Tuning an antibody against a bacterial sigma factor

The starting design is an antibody Fv lying across a mostly helical face of a sigma-70 family RNA polymerase sigma factor from Bacillaceae. Structures and outcomes here all come from computer predictions, not from experiments.

Target: MTNVRETILEWFYLYSNDVYNFLVYYTCTTDVEDLVQEVFIKAGRGLHSYKNQSSPKTWLFTIARNTAIDKARKKETKISKNSTTFDERFWEQQT

Starting design: VH: QVQLVQSGAEVKKPGASVKVSCKASGYLFEFYAIHWVRQAPGQRPEWMGWIQLALGKTKYSQKFQDRVNLTRDTSASTVFMELINLRFEDTAIYYCIRNPGFTPWGQGTLVTVSS VL: EIVLTQSPLSLPVTLGQPASISCRSSQDLVDSFGGSYLNWFQQRPGQSPRRLIYKASIRDSGVPDRFSGSGSGTDFTLRISRVEAEDIGVYYCMQDLNLIPTFGQGTRLEIK

Predicted starting complex, target first:
Amino acid sequence: MTNVRETILEWFYLYSNDVYNFLVYYTCTTDVEDLVQEVFIKAGRGLHSYKNQSSPKTWLFTIARNTAIDKARKKETKISKNSTTFDERFWEQQT
Amino acid sequence: QVQLVQSGAEVKKPGASVKVSCKASGYLFEFYAIHWVRQAPGQRPEWMGWIQLALGKTKYSQKFQDRVNLTRDTSASTVFMELINLRFEDTAIYYCIRNPGFTPWGQGTLVTVSS
Amino acid sequence: EIVLTQSPLSLPVTLGQPASISCRSSQDLVDSFGGSYLNWFQQRPGQSPRRLIYKASIRDSGVPDRFSGSGSGTDFTLRISRVEAEDIGVYYCMQDLNLIPTFGQGTRLEIK
């Protein structure tokens, strides 16, 4: 439990391009940086429930798919979120 | 282990069509697309399009969109690339490739177009 | 279209010596997170391409540590610290930033 931030930063380092590419072809748009950030925030929030039943990449893809579905519903009823940069302050920045 | 296994080599005449299969195994298909590229002798790989296996969504290269069709059989975990109205310059090795990651590549399928 | 330009196109190298291959992109390959969408592939004679490096600098599983990638933005380098006989082949850079991936021209590495 001591290393949620380290785990998520490591997963972002290893897998963020894969998550981005999945989201691009799933949504048919390249405007997905907000979704990528949201995926890793959600992964951090849910890491305590992750029981290594699947690979980290597969688990991240599951979160990404669900995040994209949720955003599509919100776009039908609400204003789209602005693009953002990954905020390392949420996960502690540099050492 | 993750594998993409393609159908065997084809020899075709100009004006014919070819359909190459790519059977996927060892991973959860709903999270991946299959890309198709071809590589003519001595040339760089050239992208033709992708198909998302689970949803059937496709995207085609503008160069090939009038001649290529990507389809899938989800029950067999197989995608197909059909190229119609073949020309001599279509002689190439055709590869299916899993994305995200562009790995692994299938073993390649040589399509030779000759009279 | 994002154009990738490799140099050199032909690279003869003595066994045990280092090799470097350059790839330049017509567009910035870095997203707003600082990630680079540049990959390196090795194609040995008669084989399918194999991914060596992704995200500009991360070695894929099973790739020897003599291979390394560096660079960001538009300029990238693949380095082999000590060339071995099995390294013969063609090396491609490839970008995967958008829905339309593109490849460099390839660099043919040969033992002289």

Numbering is sequential along each chain. Antibody residues are marked VH or VL, and the rest are the target's. VH covers F22, Y25, Y26 and F61, while VL meets Y13, N17, Y20 and N21. Each variant is compared with the parent sequence, the best design so far.

VH A33 touches Y25, VL S36 and VL Y37 meet N17, and VL D96 hydrogen-bonds to N21. Does changing A to I at VH position 33, with S to T at VL 36, Y to R at VL 37 and D to Y at VL 96, affect binding? Yes, it weakens predicted binding. No reliable placement emerges, so the responsible mutation is unclear.

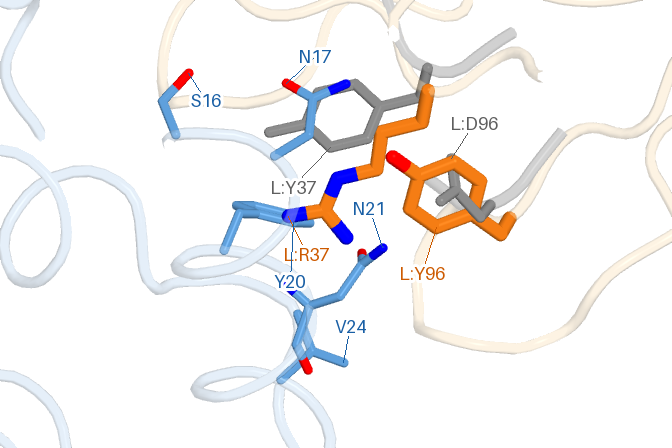
Y to R at VL 37 and D to Y at VL 96, overlaid on the parent pose near N17, Y20 and N21, with old side chains gray, new ones orange and target residues blue. These views use one predicted model apiece and draw its polar contacts as dashes; only those that persist from model to model count as bonds in the text.

VH F31 rests against F22, F61, T62 and R65. Would F to Y at VH position 31 make the antibody bind differently? No, predicted binding is essentially unchanged. The ring keeps its neighbors, reaches T58 and gains hydrogen bonds to T62 and R65, which may only repay the cost of taking a hydroxyl out of water.

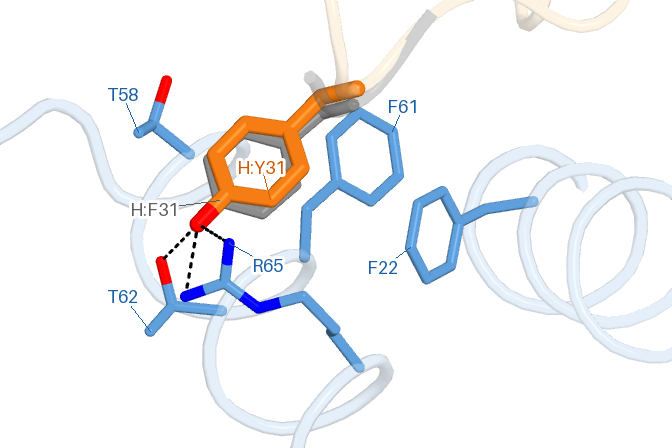
F to Y at VH 31, beside F22, F61, T62 and R65.

Imagine F to D at VH position 102, D to N at VL 31 and P to L at VL 101, all sites without steady target contact. How would affinity compare? It is predicted to be higher, and this becomes the parent sequence. VL N31 grazes Y20 and VH E30 meets R65, while VH F31 and VH P100 lose some contacts. These small shifts don't explain the gain.

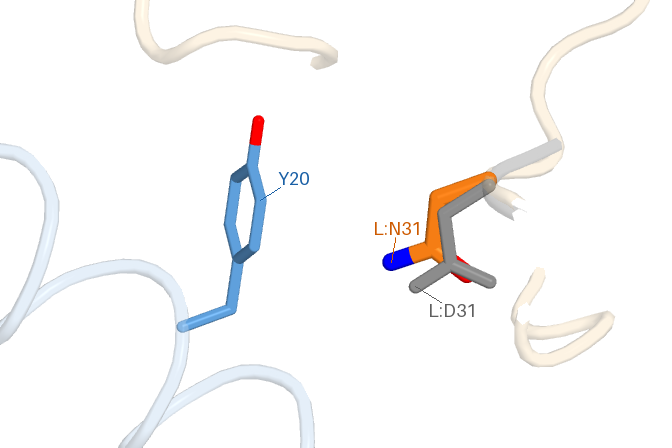
D to N at VL 31, beside Y20.

VH Q52 only brushes Y25. Does Q to L at VH position 52 do anything to binding? Yes, it weakens predicted binding sharply, leaving the docking uncertain. Perhaps the loop needs the polar amide, or branched leucine fits poorly.

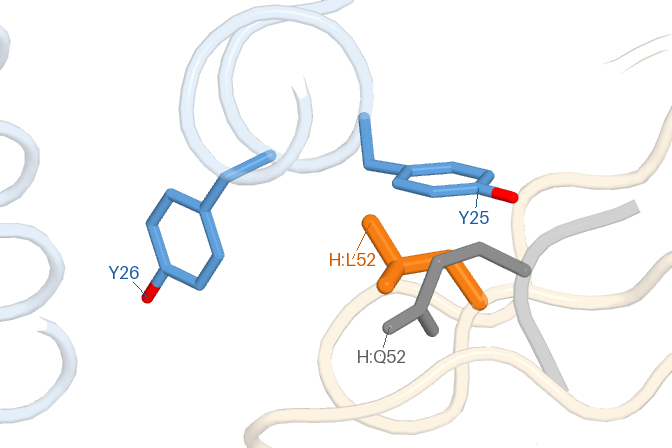
Q to L at VH 52, near Y25 and Y26.

VH F31 now touches F22, F61 and R65. Would F to Q at VH position 31 change binding? Yes, the variant is expected to bind more weakly. The antibody shifts, glutamine retains only F61, and VH E30 loses its salt bridge to R65. A flexible amide probably cannot cover this patch as a ring does.

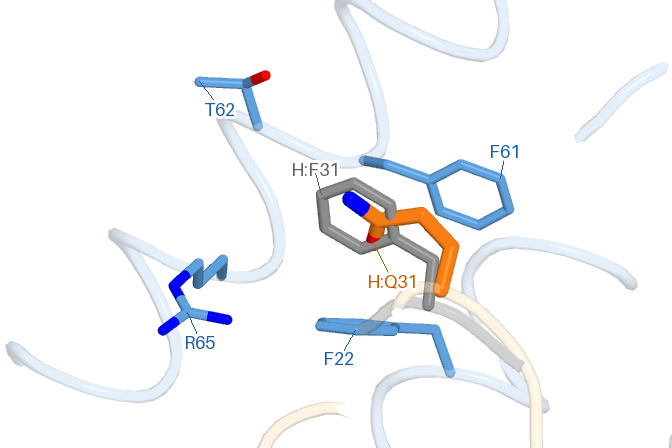
F to Q at VH 31, beside F22, F61 and R65.

Alongside that same ring, VH E30 pairs with R65, VH K57 hydrogen-bonds to the Y26 backbone, and VL N31 grazes Y20. With E to F at VH position 30, F to I at VH 31, K to Q at VH 57 and N to L at VL 31, how would affinity compare? It is predicted to be much lower. The pose shifts and both the salt bridge and the hydrogen bond vanish, losses that likely outweigh leucine's closer contact with Y20.

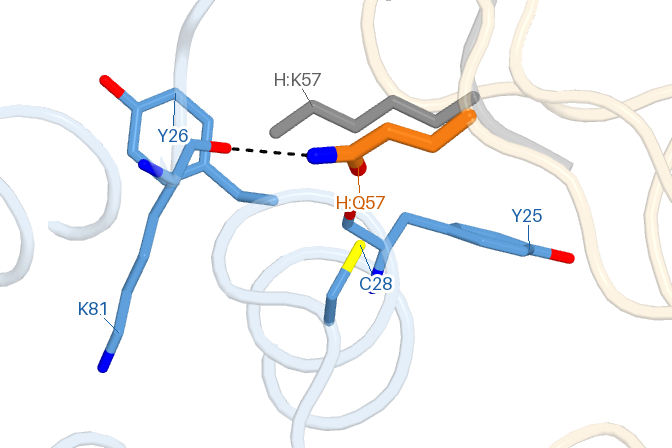
K to Q at VH 57, near Y26 and C28, with the parent overlaid on the new pose.

VH Y32 leans on F61. Does Y to S at VH position 32 matter? Yes, computed binding falls steeply, and no dependable complex forms. Serine is presumably too small to replace a ring that meets F61 and may brace its own loop.

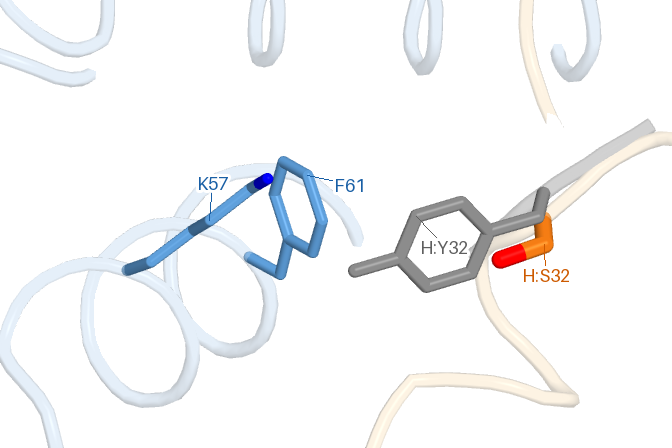
Y to S at VH 32, near the target's K57 and F61.

VH F31 and VH A33 meet F22 and Y25 respectively, VL I58 skims Y13, and VL L99 touches N21, V24 and Y25. Would F to S at VH position 31, A to F at VH 33, I to V at VL 58 and L to Y at VL 99 alter binding? Yes, the prediction is far weaker, with no trustworthy pose. Losing one ring and crowding Y25 with others are both plausible causes.

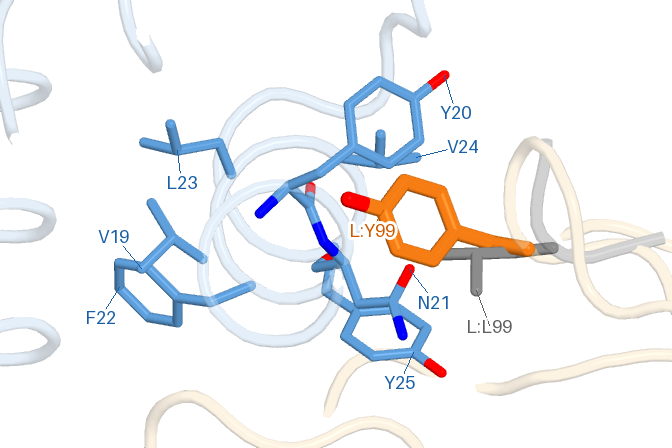
L to Y at VL 99, overlaid on the parent pose near N21, V24 and Y25.

VH L55 lies against Y26. Picture just L to Q at VH position 55: how would affinity compare? Modelled affinity is higher, and the mutation joins the parent sequence. Glutamine keeps the Y26 contact, VH Q52 settles against Y25, and VL S32 gains a hydrogen bond to E33. A polar side chain may suit this spot if it is partly exposed to water.

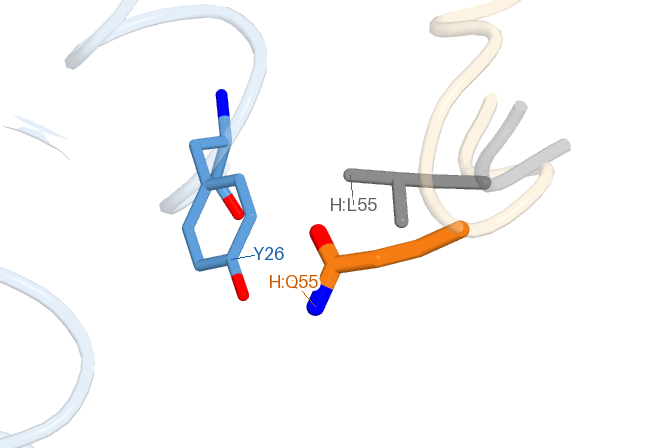
L to Q at VH 55, beside Y26.

VH N99 makes glancing contact with Y25. Does N to M at VH position 99 affect binding? Yes, it greatly weakens predicted binding. Methionine meets Y25 more fully, but VH Q55 loses Y26 and VL F33 loses Y20. The extra bulk may disturb the wider fit in this parent.

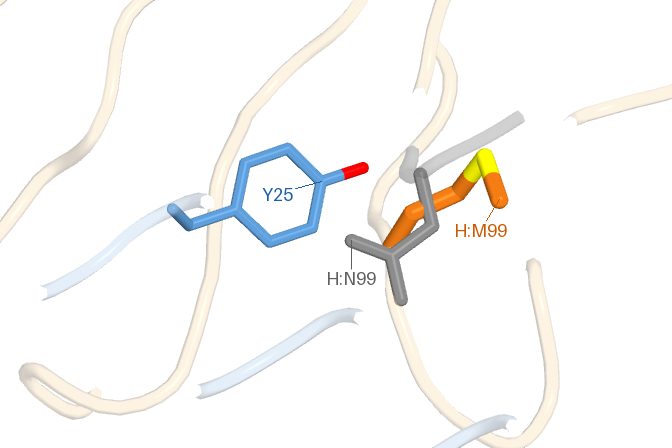
N to M at VH 99, beside Y25.

VL F33 sits among F12, Y20, E33 and V36, while VH N99 and VL L99 both border Y25. Would N to D at VH position 99, F to D at VL 33 and L to Y at VL 99 change binding? Yes, it is expected to be much weaker. The antibody docks differently, with VL D33 by L14 and Y15. Aspartate probably suits its original, largely hydrophobic site poorly, especially beside acidic E33.

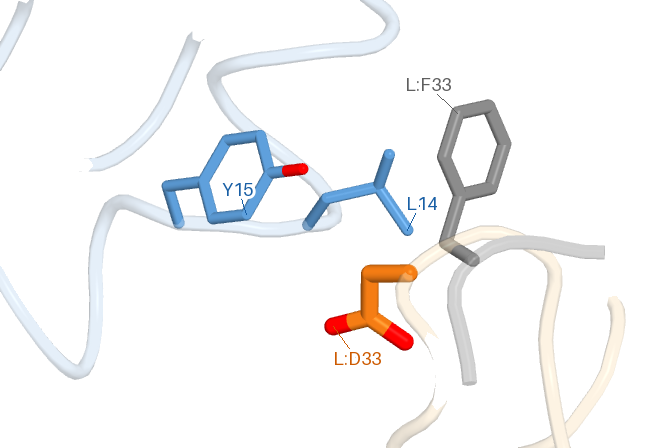
F to D at VL 33, near L14 and Y15, with the parent overlaid on the new pose.

VL S32 hydrogen-bonds to E33. Suppose S to G at VL position 32 accompanies two mutations bordering Y25, N to V at VH 99 and L to M at VL 99. How would affinity compare? It is predicted to be far lower. Valine touches Y25, but glycine loses the E33 bond and methionine lets go of N21, either of which could contribute.

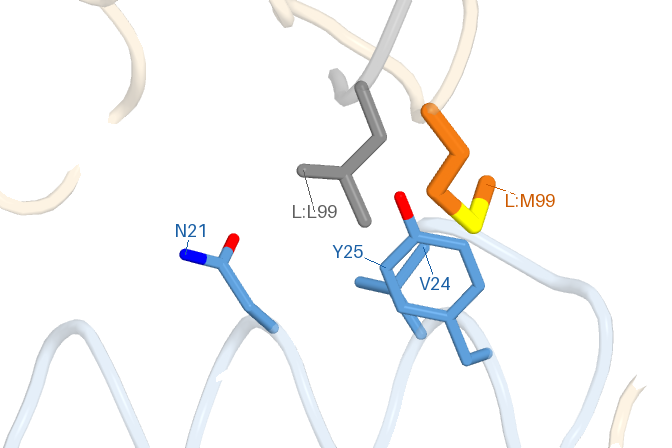
L to M at VL 99, beside N21, V24 and Y25.

VL N31 and VL F33 border Y20, VL Y37 hydrogen-bonds to N17, and VL L99 touches V24. Does changing N to I at VL position 31, F to L at VL 33, Y to E at VL 37 and L to F at VL 99 affect binding? Yes, modelled binding drops heavily. Leucine misses F12 and V36, and glutamate makes no steady contact, suggesting that the original rings supply useful reach.

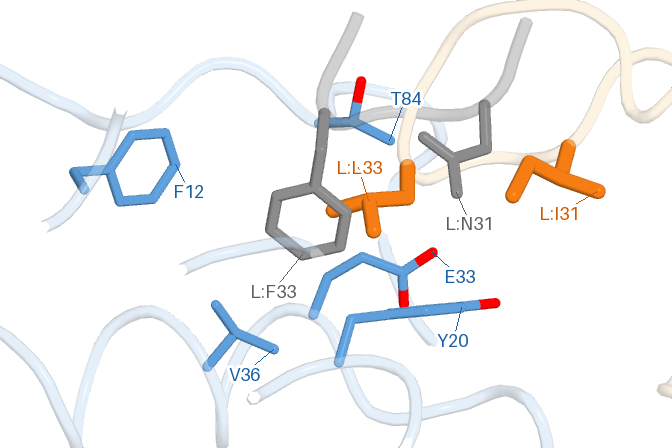
F to L at VL 33 and N to I at VL 31, near F12, Y20, E33 and V36.

VH F31 still meets F22, F61 and R65, VH N99 and VL L99 border Y25, and VH L53 has no steady contact. Would F to Y at VH position 31, L to P at VH 53, N to M at VH 99 and L to G at VL 99 change binding? Yes, it is predicted to be stronger, and all four enter the parent sequence. Tyrosine hydrogen-bonds to T62, methionine meets Y25, and glycine's backbone bonds to N21, though the salt bridge to R65 is lost. Alone, the tyrosine was neutral and the methionine harmful. Removing VL L99 may make room for methionine, but no variant isolates that pairing.

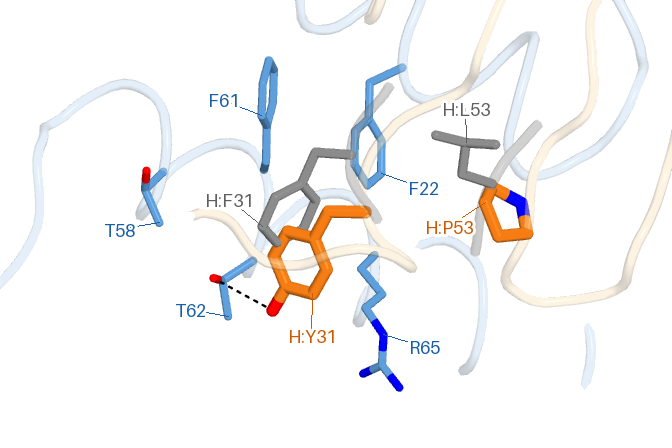
F to Y at VH 31 and L to P at VH 53, with F22, F61, T62 and R65.

VH Q55 grazes Y26, VH G101 bonds through its backbone to D18, and VL F33 keeps its site by F12. Imagine Q to L at VH position 55, G to F at VH 101 and F to D at VL 33. How would affinity compare? Computed affinity is much lower, and the placement is unresolved. The reversal at VH 55, crowding near D18 and the lost VL ring are all suspects.

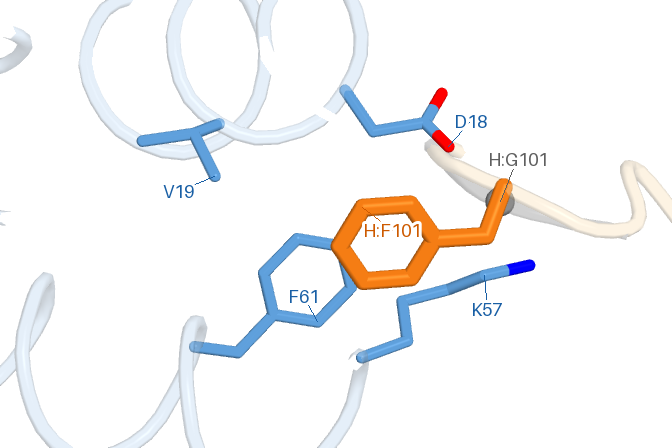
G to F at VH 101, overlaid on the parent pose near D18 and F61.

VH A33 touches Y25, VH A54 touches Y26, and VL Y37 and VL N98 hydrogen-bond to N17 and Y20 respectively. Does A to F at VH position 33, with A to M at VH 54, Y to R at VL 37 and N to W at VL 98, affect binding? Yes, it severely weakens predicted binding. No convincing complex appears, possibly because larger side chains overfill close contacts.

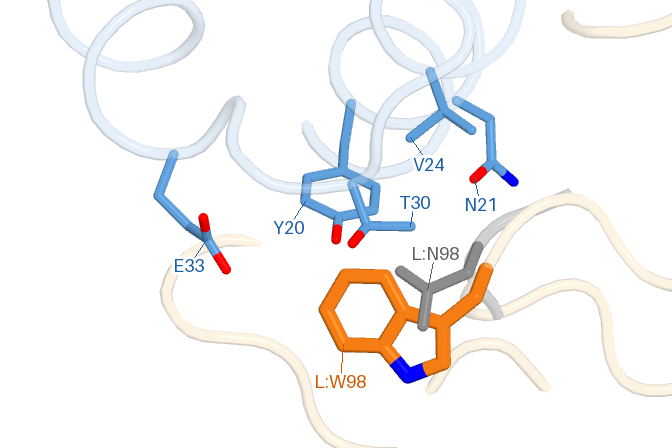
N to W at VL 98, overlaid on the parent pose near Y20 and T30.

The best design is the variant that introduced VH P53 and VL G99. It also carries VH Y31, Q55, M99 and D102, and VL N31 and L101. It has a confidently modelled interface and is predicted to bind far better than the start.

Final design: VH: QVQLVQSGAEVKKPGASVKVSCKASGYLFEYYAIHWVRQAPGQRPEWMGWIQPAQGKTKYSQKFQDRVNLTRDTSASTVFMELINLRFEDTAIYYCIRMPGDTPWGQGTLVTVSS VL: EIVLTQSPLSLPVTLGQPASISCRSSQDLVNSFGGSYLNWFQQRPGQSPRRLIYKASIRDSGVPDRFSGSGSGTDFTLRISRVEAEDIGVYYCMQDLNGILTFGQGTRLEIK

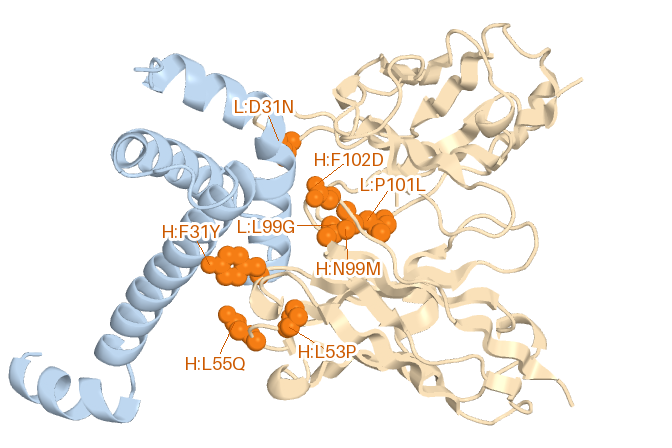
The final complex, with the target pale blue, the antibody pale orange and side chains that differ from the start as orange spheres.

For this target, the predictions favor aromatic rings at VH 31 and VH 32 against F61, and glutamine over leucine at VH 52 and VH 55 near Y25 and Y26. On evidence from grouped mutations, they also favor keeping VL F33 by F12 and V36, VL Y37 at N17, and small residues at VH 33 and VH 101.

In the final model, VH W50 and VH P100 help enclose Y25, VL backbone hydrogen bonds hold N21, and VH D102 forms a salt bridge with the target's K57. The predictions discourage stripping away the rings, putting charges at VL 33 or VL 37, and simply adding bulk around Y25: methionine at VH 99 is favored only in the combination that includes glycine at VL 99.